User: How does this starting antibody Fv sit on its target, a putative nickel-responsive regulator from Pseudomonadota?

Target: MSGNGVGDGPNNGNGARTIDSRPVSRISISLPEELLTELDQMVEDRGFQSRSQAINDMLHQFLVEHKRERGDEVMVGIITVYYDNTANGLQKQLADLQYRYIDECISSLHIHLAHNQTMEVVLVQGPARKLQAIADEMVTKRGVIAGKIQLMAAVIPPLHPFSGD

Starting design: VH: EVQLVQSGAEVKKPGSSVKVSCKASGGTFSKFVISWVRQAPGQGLEWMGVIFLFIGFINYAQKFQGRVTITADESTSTAYMELSSLRSEDTAVYYCARVRYSGGSLTNFDYWGQGTLVTVSS VL: NFMLTQPHSVSESPGKTVTISCTRSSGSIDERNVQWYQQRPGSAPTTVIYDDNKRPSGVPDRFSGSIDSSSNSASLTISGLKTEDEADYYCQSRVGVNNPFVFGGGTKLTVL

A model of the two together, with the target as the first chain:
């Protein structure tokens, strides 16, 4: 398993991380004739190489969504909060909270809005259930007007340490 | 004093869409938080979504995500809720309400529209 | 996330006192303020209690709200019941991120 990240072999450096030799299993499925016709149309419309490729892609996407619904999958996301600039001590409370969750809270941006409001965007990574809990804790701070969490569909490996990649 | 006046009752077929309007008077509409709540006959209140006009924030109840669209027109002080792909269980009275925002905090729904009956029947 | 559970109905005689409970299913009732609404047939709801125990202007002081942390519940108490108090009553709170509002199932109050 200990892939070193060395980009070698016949692939260019980017390709080295996608080479895998996992075994492939064969299955047989029966589909209603109308559904098969629709599948074949989609295969053509989206440029898939085969039915097998299309089905594999769809299963992957569905399984990722299933894991996301359980909240156990490690994900990357964005927590957005809107707050009153004049709320006493709120900016420090939000910063302290993010530091308490330093493993999940990667960085933040502050966007100045009209009407003495700030939109703060926090980039996060971790189990989806924990990211949702962090967002909930942020939104319950007095002076936070609204908040939203958006999870990214792609599953990304843990980020490198900030120094040196 | 804030007043919310909604559009009239509608009868719709399954599969169609409805758009209910909510015209505000009094207060400063651009600072309002407007929520939409529905009530099926003999049932309780069910939250559908909210718009924070002063920051442009919109959020929908998960149950209605993908079917509901909330918009507003500041020039007419009117909020709108559109529900698509209607089913018979969408028959309900639809309310708009202002959510009171005070001291950096949301509290109660302090002004309600009169309600709009939407009947979905085949 | 969490549900707010109310009794389906309560009844009591004029002049008496009734208490309507609102129990939170998970997390603490103390996390968010609780609002109470009255709805008479054919009308939109109106606020009778906000922020757990505050009354809007015009609401009689015989309406009061309270929080019981040990039972994880809020209560609306109406003393000196009048026939005009016959209505449906809903509690309401906030769930958190994405700001969904949660209503209790409602309680029909009958004044006999």
């Amino acid at each position: 398993m200990s892939g070193n990240g060395v980009g070698d072999g016949p692939n260019n450096g980017n390709g080295a991380r996608t080479i895998d030799s996992r075994p492939v299993s064969r299955i047989s499925i029966s589909l209603p004739e109308e559904l098969l016709t629709e599948l074949d149309q989609m295969v053509e419309d989206r440029g898939f190489q085969s039915r097998s490729q299309a089905i594999n892609d769809m299963l992957h996407q569905f399984l990722v969504e299933h894991k996301r619904e359980r909240g156990d999958e490690v994900m990357v996301g964005i927590i957005t909060v809107y707050y009153d600039n004049t709320a006493n001590g709120l900016q420090k409370q939000l910063a302290d909270l993010q530091y308490r969750y330093i493993d999940e809270c990667i960085s933040s941006l502050h966007i100045h809005l009209a009407h003495n409001q700030t939109m703060e965007v926090v980039l996060v990574q971790g189990p989806a259930r924990k990211l949702q809990a962090i967002a909930d804790e942020m939104v319950t701070k007095r002076g936070v007007i609204a908040g939203k969490i958006q999870l990214m569909a792609a599953v990304i490996p843990p980020l490198h340490p900030f120094s040196g990649d | 004093e804030v007043q919310l006046v909604q559009s009239g009752a509608e009868v719709k077929k399954p599969g169609s869409s409805v758009k209910v309007s909510c015209k505000a008077s009094g207060g400063t509409f651009s600072k309002f938080v407007i929520s939409w709540v529905r009530q099926a006959p003999g049932q309780g209140l069910e939250w559908m979504g909210v718009i924070f006009l002063f920051i442009g924030f919109i959020n929908y109840a998960q149950k209605f995500q993908g079917r509901v669209t909330i918009t507003a027109d500041e020039s007419t002080s009117t909020a709108y809720m559109e529900l698509s792909s209607l089913r018979s269980e969408d028959t309900a009275v639809y309310y708009c309400a202002r959510v009171r925002y005070s001291g950096g905090s949301l509290t109660n729904f302090d002004y309600w529209g009169q309600g709009t009956l939407v009947t979905v029947s085949s | 996330n969490f549900m707010l559970t109310q009794p389906h109905s309560v009844s009591e005689s004029p002049g008496k006192t009734v208490t309507i409970s609102c129990t939170r299913s998970s997390g603490s009732i103390d996390e968010r303020n609780v609002q109470w609404y009255q709805q008479r047939p054919g009308s939109a709801p109106t606020t009778v209690i906000y922020d757990d125990n505050k009354r809007p202007s015009g609401v009689p002081d015989r309406f009061s709200g309270s929080i019981d942390s040990s039972s994880n519940s809020a209560s609306l108490t109406i003393s000196g019941l009048k026939t005009e108090d016959e209505a449906d009553y809903y509690c309401q709170s906030r769930v958190g991120v994405n700001n969904p509002f949660v209503f209790g199932g409602g309680t029909k109050l009958t004044v006999l």

Advisor: It sits mainly through hydrophobic side chains. With each chain numbered sequentially, VH Phe52, Phe54, Ile55 and Phe57 in CDR-H2 cover a strand surface formed by target Tyr82, Gln117 and Ile145 to Lys148. VH Tyr101 also meets target Ile145, and VL Arg32 rests on target Thr140. VL Val97 lies between a target helix and strand, while VL Asn98 hydrogen-bonds to the backbone of target Ile149.

All structures and binding effects here come from a prediction model, not from measurement.

User: With that as the template, what does VL R94K do?

Advisor: VL Arg94 in CDR-L3 only grazes target Val139. The mutation is predicted to be tolerated, with no real change, so the template stays. Lysine grazes the same residue and keeps the positive charge, which probably makes the two equivalent in this pose.

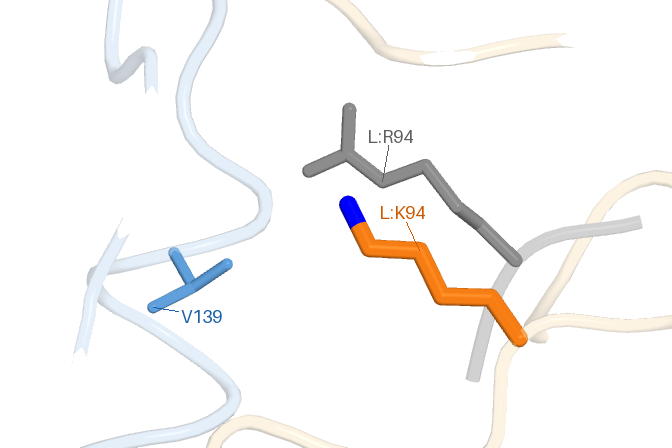
VL R94K beside target Val139, with the old side chain gray, the new one orange and target residues blue. Only one of the repeated predictions is pictured each time, with dashes for its possible hydrogen bonds; the discussion ignores those that don't recur across predictions.

User: What about VH S105D?

Advisor: VH Ser105 in CDR-H3 lightly touches target Arg142. This design is a better predicted binder and becomes the template. Aspartate skims the target from Arg142 to Ile145, and hydrogen bonds appear elsewhere: VH Tyr101 to target Gln117, the VH Ile58 backbone to target Lys148, and the VL Asp30 backbone to target Arg142. A negative charge may suit this arginine-bearing loop and help the wider interface settle.

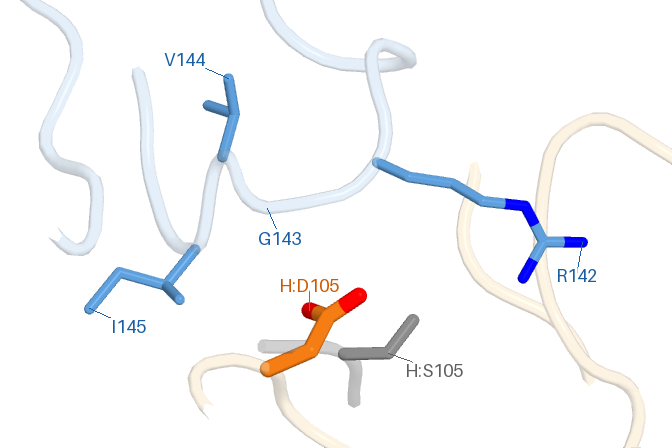
VH S105D with target Arg142, Gly143, Val144 and Ile145.

User: And VH F57V?

Advisor: VH Phe57 in CDR-H2 lies against target Tyr82, Ala146, Gly147 and Lys148. The predicted effect is negative. The model cannot place this design reliably, so its contacts are unknown, but valine is probably too small to cover the surface that the ring spans.

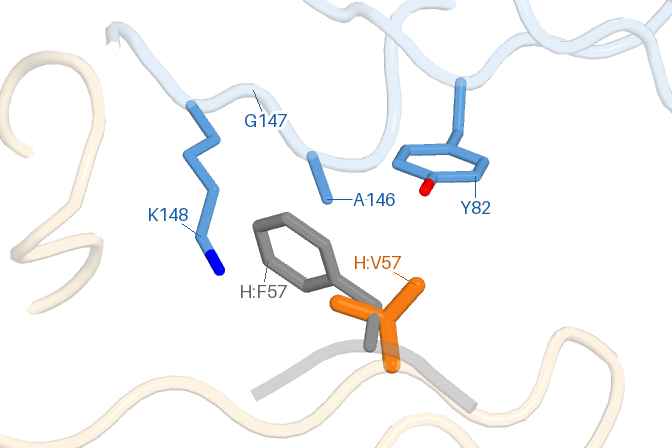
VH F57V with target Tyr82, Ala146, Gly147 and Lys148.

User: How does VH F52I fare in the same loop?

Advisor: VH Phe52 presses on target Ile145 and Ala146. The design is superior by the score, and the mutation joins the template. Isoleucine only brushes those residues, and VH Phe54 and VL Arg94 stop packing against target Ile145. These thinner contacts do not explain the gain.

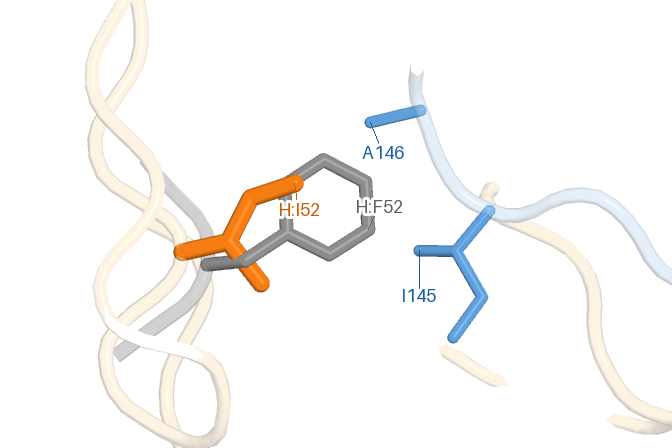
VH F52I beside target Ile145 and Ala146.

User: What if VH F54T and VH L106H come together?

Advisor: VH Phe54 now grazes target His115 and Ile145, while VH Leu106 in CDR-H3 packs against that isoleucine. The pair is predicted to be severely damaging, and no dependable pose emerges. Polar replacements may strip hydrophobic cover from target Ile145, though neither mutation can be blamed individually.

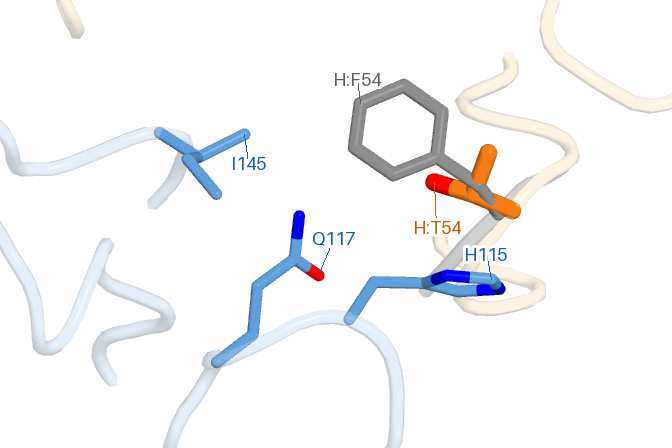
VH F54T with target His115, Gln117 and Ile145.

User: And VH F57R with VL R32L?

Advisor: VH Phe57 covers target Tyr82 and Ala146 to Lys148, and VL Arg32 in CDR-L1 hydrogen-bonds to the backbone of target Val139, Lys141 and Val144. By the model, this design is far less likely to bind. Its placement is uncertain. Losing aromatic packing and hydrogen-bond donors together is a plausible cause, but this design cannot separate the two.

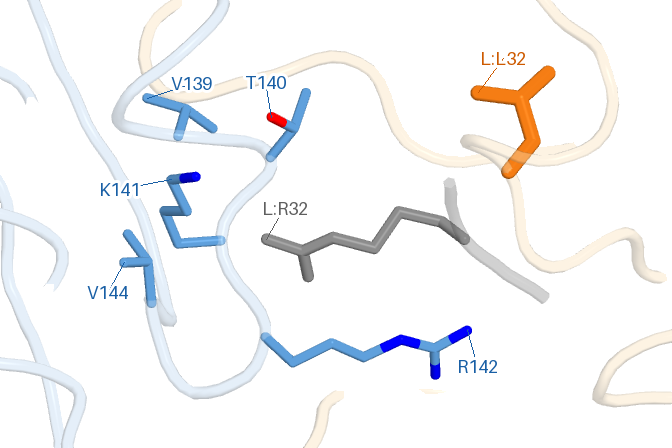
VL R32L laid onto the template's pose, with target Val139 to Arg142 and Val144.

User: What does VL N33Q change?

Advisor: VL Asn33 in CDR-L1 has only a glancing contact with target Arg142. The predicted effect is neutral, and the template keeps asparagine. Glutamine touches the same residue just as lightly, while VH Phe54 regains packing on target Ile145. Either amide seems to fit.

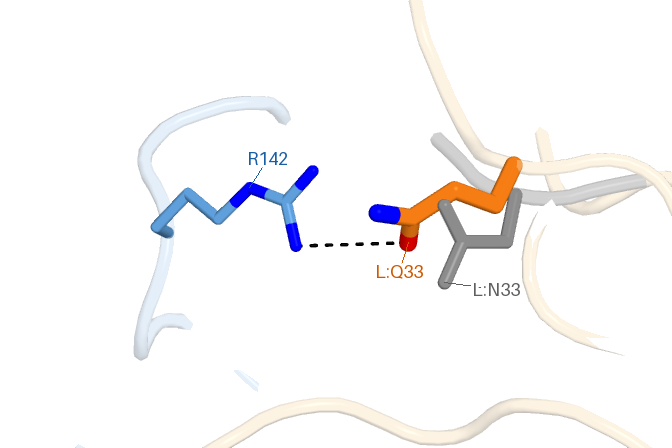
VL N33Q beside target Arg142.

User: How about VH F57P plus VH I58L?

Advisor: VH Phe57 rests on the patch around target Tyr82, and the neighbouring VH Ile58 backbone hydrogen-bonds to target Lys148. This is a far poorer predicted binder, with no trustworthy pose. Proline removes the aromatic ring and restricts the backbone, which could distort CDR-H2, although the leucine may contribute too.

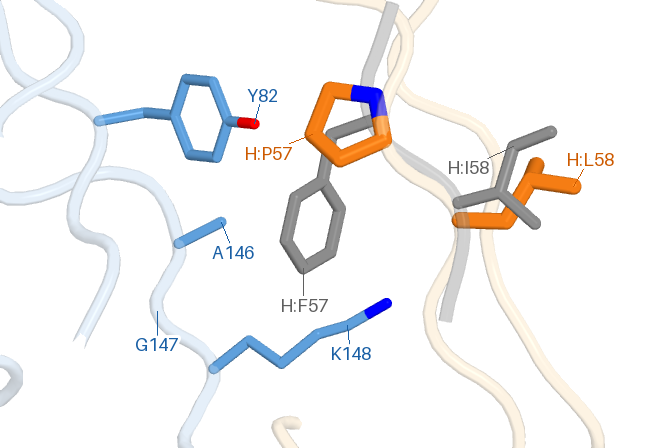
VH F57P and VH I58L with target Tyr82 and Ala146 to Lys148.

User: What happens with VH N59W and VH L106Y?

Advisor: VH Asn59 in CDR-H2 just reaches target Lys148, and VH Leu106 sits against target Ile145. The predicted effect is strongly negative. The model finds no convincing arrangement for the complex. The larger rings may crowd the target strand, but their separate effects are unknown.

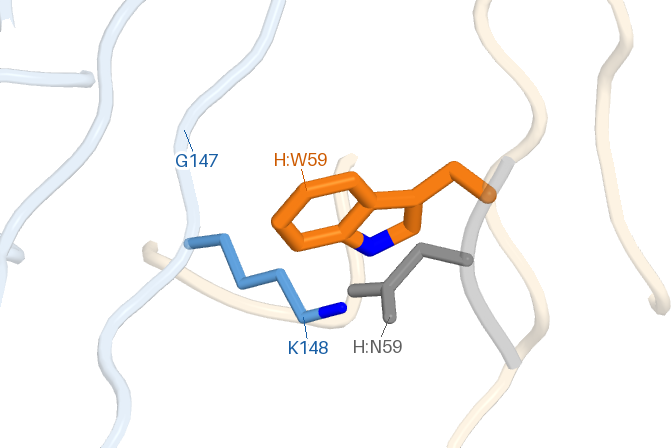
VH N59W beside target Gly147 and Lys148.

User: What about VL R94Q?

Advisor: In the current template, VL Arg94 hydrogen-bonds to the backbone of target Ile145. The design is inferior by the score. Glutamine makes no lasting contact, VL Asp30 loses its bond to target Arg142, and VL Arg32 loses those to target Lys141 and Val144. In exchange, VH Asp105 bonds to the target Gly143 backbone and VL Arg32 packs against target Thr140. Since lysine is tolerated in the starting design, a long, positive side chain may be what matters.

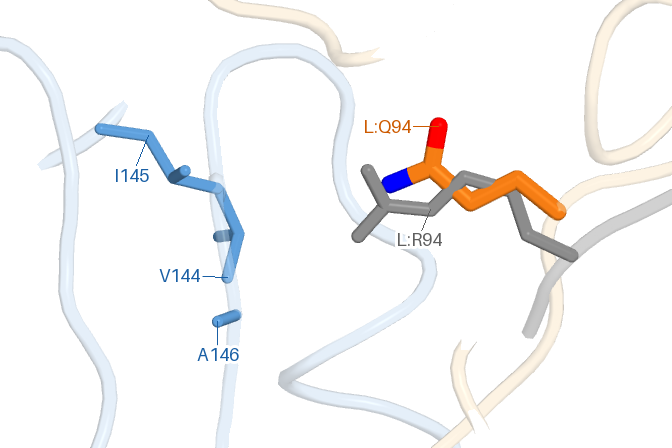
VL R94Q with target Val144, Ile145 and Ala146.

User: And VL R32N?

Advisor: VL Arg32 bonds to the target backbone at Val139, Lys141 and Val144. The mutation is predicted to be damaging. Asparagine merely brushes target Thr140, and VL Glu31 loses its packing there. Although asparagine can donate hydrogen bonds, it is probably too short to reach the same carbonyls.

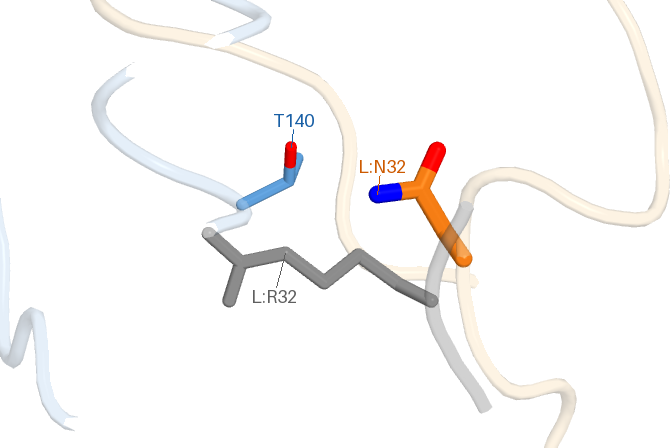
VL R32N beside target Thr140, with the old binder laid onto the new pose.

User: How does VL G96D do?

Advisor: VL Gly96 in CDR-L3 lightly touches Asp136 and Val139 on the target helix. The design is less likely to bind, by the model. The new aspartate lies close to target Asp136, so repulsion between like charges is the likely reason.

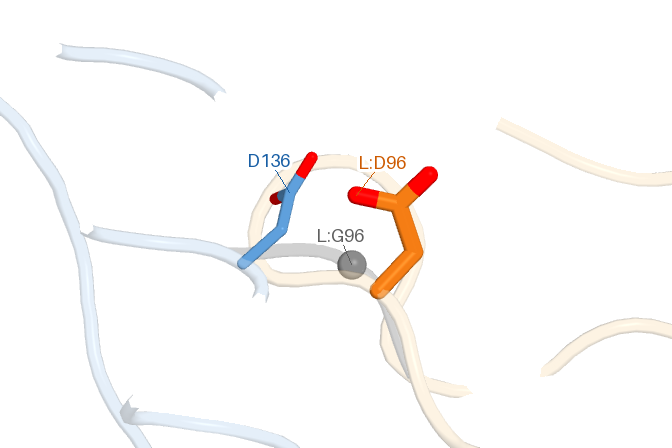
VL G96D beside target Asp136.

User: What does VL R32L do alone?

Advisor: It replaces the arginine that bonds to the backbone of target Val139, Lys141 and Val144. The result is a poorer predicted binder. Leucine finds no stable contact. VL Asp30 loses its bond to target Arg142 and VL Glu31 its packing on target Thr140, though VH Asp105 now packs against target Arg142. A hydrocarbon apparently cannot replace arginine's donors. The larger drop when VH F57R accompanies it suggests that mutation adds harm of its own.

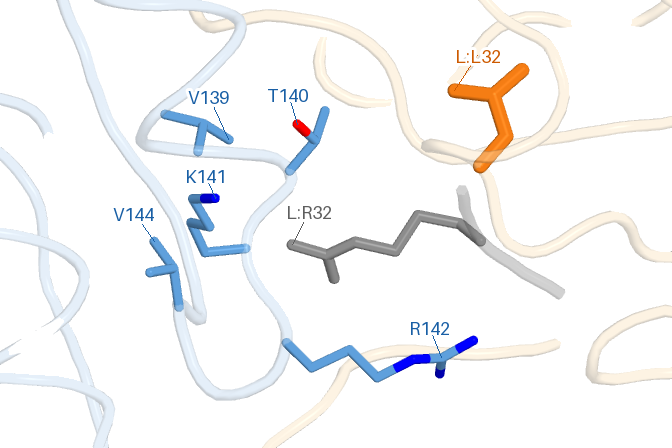
VL R32L with target Val139 to Arg142 and Val144.

User: And VH N59Q?

Advisor: VH Asn59 makes marginal contact with target Lys148. The design is about level by the score, so the template stands. Glutamine hydrogen-bonds to the target Gly147 backbone, presumably through its extra length, and VH Phe54 packs against target Ile145. An added hydrogen bond need not improve a prediction.

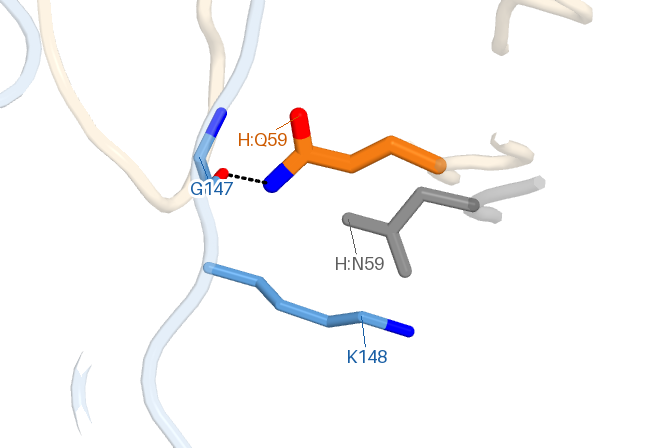
VH N59Q beside target Gly147 and Lys148.

User: What about VL R32D?

Advisor: The template's VL Arg32 donates hydrogen bonds to the backbone of target Val139, Lys141 and Val144. This design is far inferior by the score. Aspartate holds no persistent contact, and the VL Asp30 bond to target Arg142 and VL Glu31 packing on target Thr140 both disappear. A negative charge facing carbonyl oxygens may explain why it fares worse than asparagine or leucine.

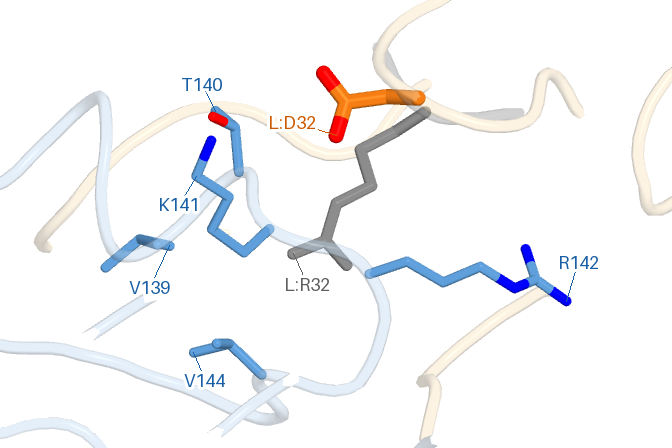
VL R32D with target Val139 to Arg142 and Val144.

User: How does VL D30E compare with the template?

Advisor: VL Asp30 in CDR-L1 bonds through its backbone to target Arg142. The mutation is predicted to be tolerated, without gain, and is not carried forward. Glutamate keeps that bond, probably because a backbone contact depends little on side-chain length.

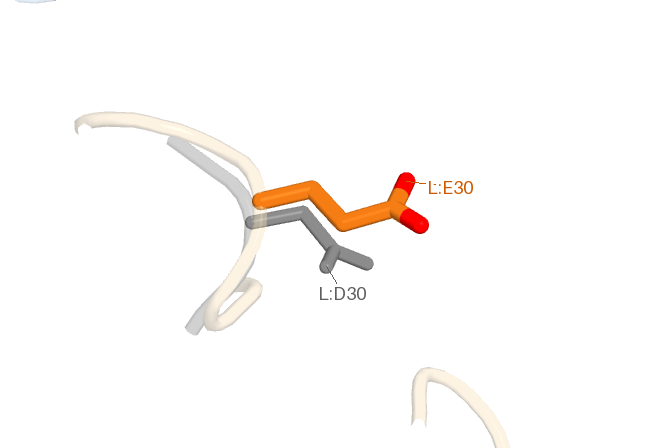
VL D30E, with no target residue close enough to be drawn.

User: And VL V95G together with VL V97I?

Advisor: In CDR-L3, VL Val95 leans on target Thr140. VL Val97 packs against target Ala135, Asp136, Val139, Lys148 and Ile149, and its backbone bonds to that aspartate. The pair is predicted to be advantageous and enters the template.

Glycine only skims target Val139 and Thr140. Isoleucine keeps the backbone bond and packs against target Ala135, Val139, Gly147 and Lys148. VH Asp105 gains packing on target Gly143 and a bond to its backbone, while VL Glu31 loses packing on target Thr140. A more flexible loop might let the larger side chain settle between helix and strand, but neither mutation can be credited alone.

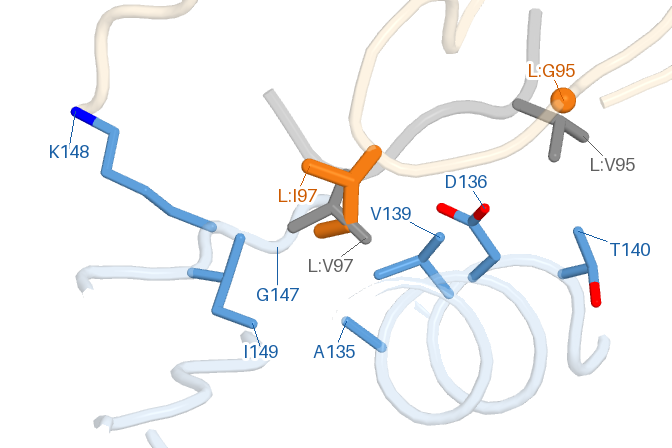
VL V95G and VL V97I with target Ala135, Asp136, Val139, Thr140 and Gly147 to Ile149.

User: Which design is best overall?

Advisor: The one carrying VH F52I, VH S105D, VL V95G and VL V97I. It is a far better predicted binder than the start, with a moderately confident modelled interface.

Final design: VH: EVQLVQSGAEVKKPGSSVKVSCKASGGTFSKFVISWVRQAPGQGLEWMGVIILFIGFINYAQKFQGRVTITADESTSTAYMELSSLRSEDTAVYYCARVRYSGGDLTNFDYWGQGTLVTVSS VL: NFMLTQPHSVSESPGKTVTISCTRSSGSIDERNVQWYQQRPGSAPTTVIYDDNKRPSGVPDRFSGSIDSSSNSASLTISGLKTEDEADYYCQSRGGINNPFVFGGGTKLTVL

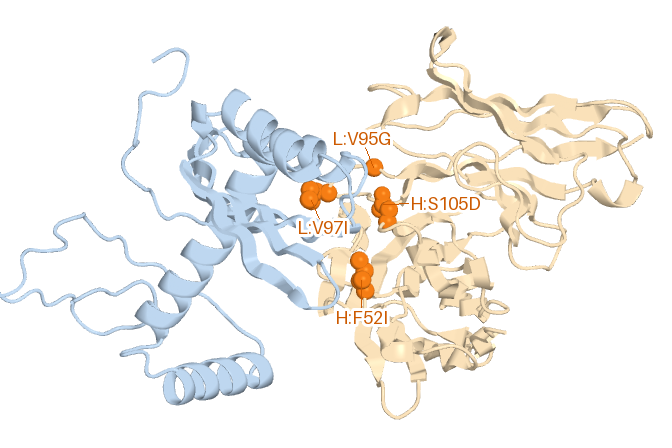
The whole final complex, with the target pale blue, the binder pale orange and side chains that differ from the start as orange spheres.

User: So what does this target want from a binder?

Advisor: The predictions favor hydrophobic cover over its strands: an aromatic ring at VH 57 against target Tyr82 and Ala146 to Lys148, and an aliphatic side chain at VL 97 beside the helix. VH Phe54, Ile55, Tyr101 and Leu106 complete that cover, though their individual contributions are not isolated. At VH 52, isoleucine is preferred to phenylalanine.

Around the target loop from Lys141 to Val144, they favor charged partners: arginine at VL 32 to reach backbone carbonyls, a long, positive side chain at VL 94, and aspartate at VH 105. Conservative changes at VL 30, VL 33 and VH 59 make little difference.

They argue against replacing VL Arg32, especially with an acid, shrinking VH Phe57, or placing a negative charge at VL 96 beside target Asp136. On the evidence of paired mutations only, they also disfavor polar or bulkier replacements over the target strand from Ile145 to Lys148.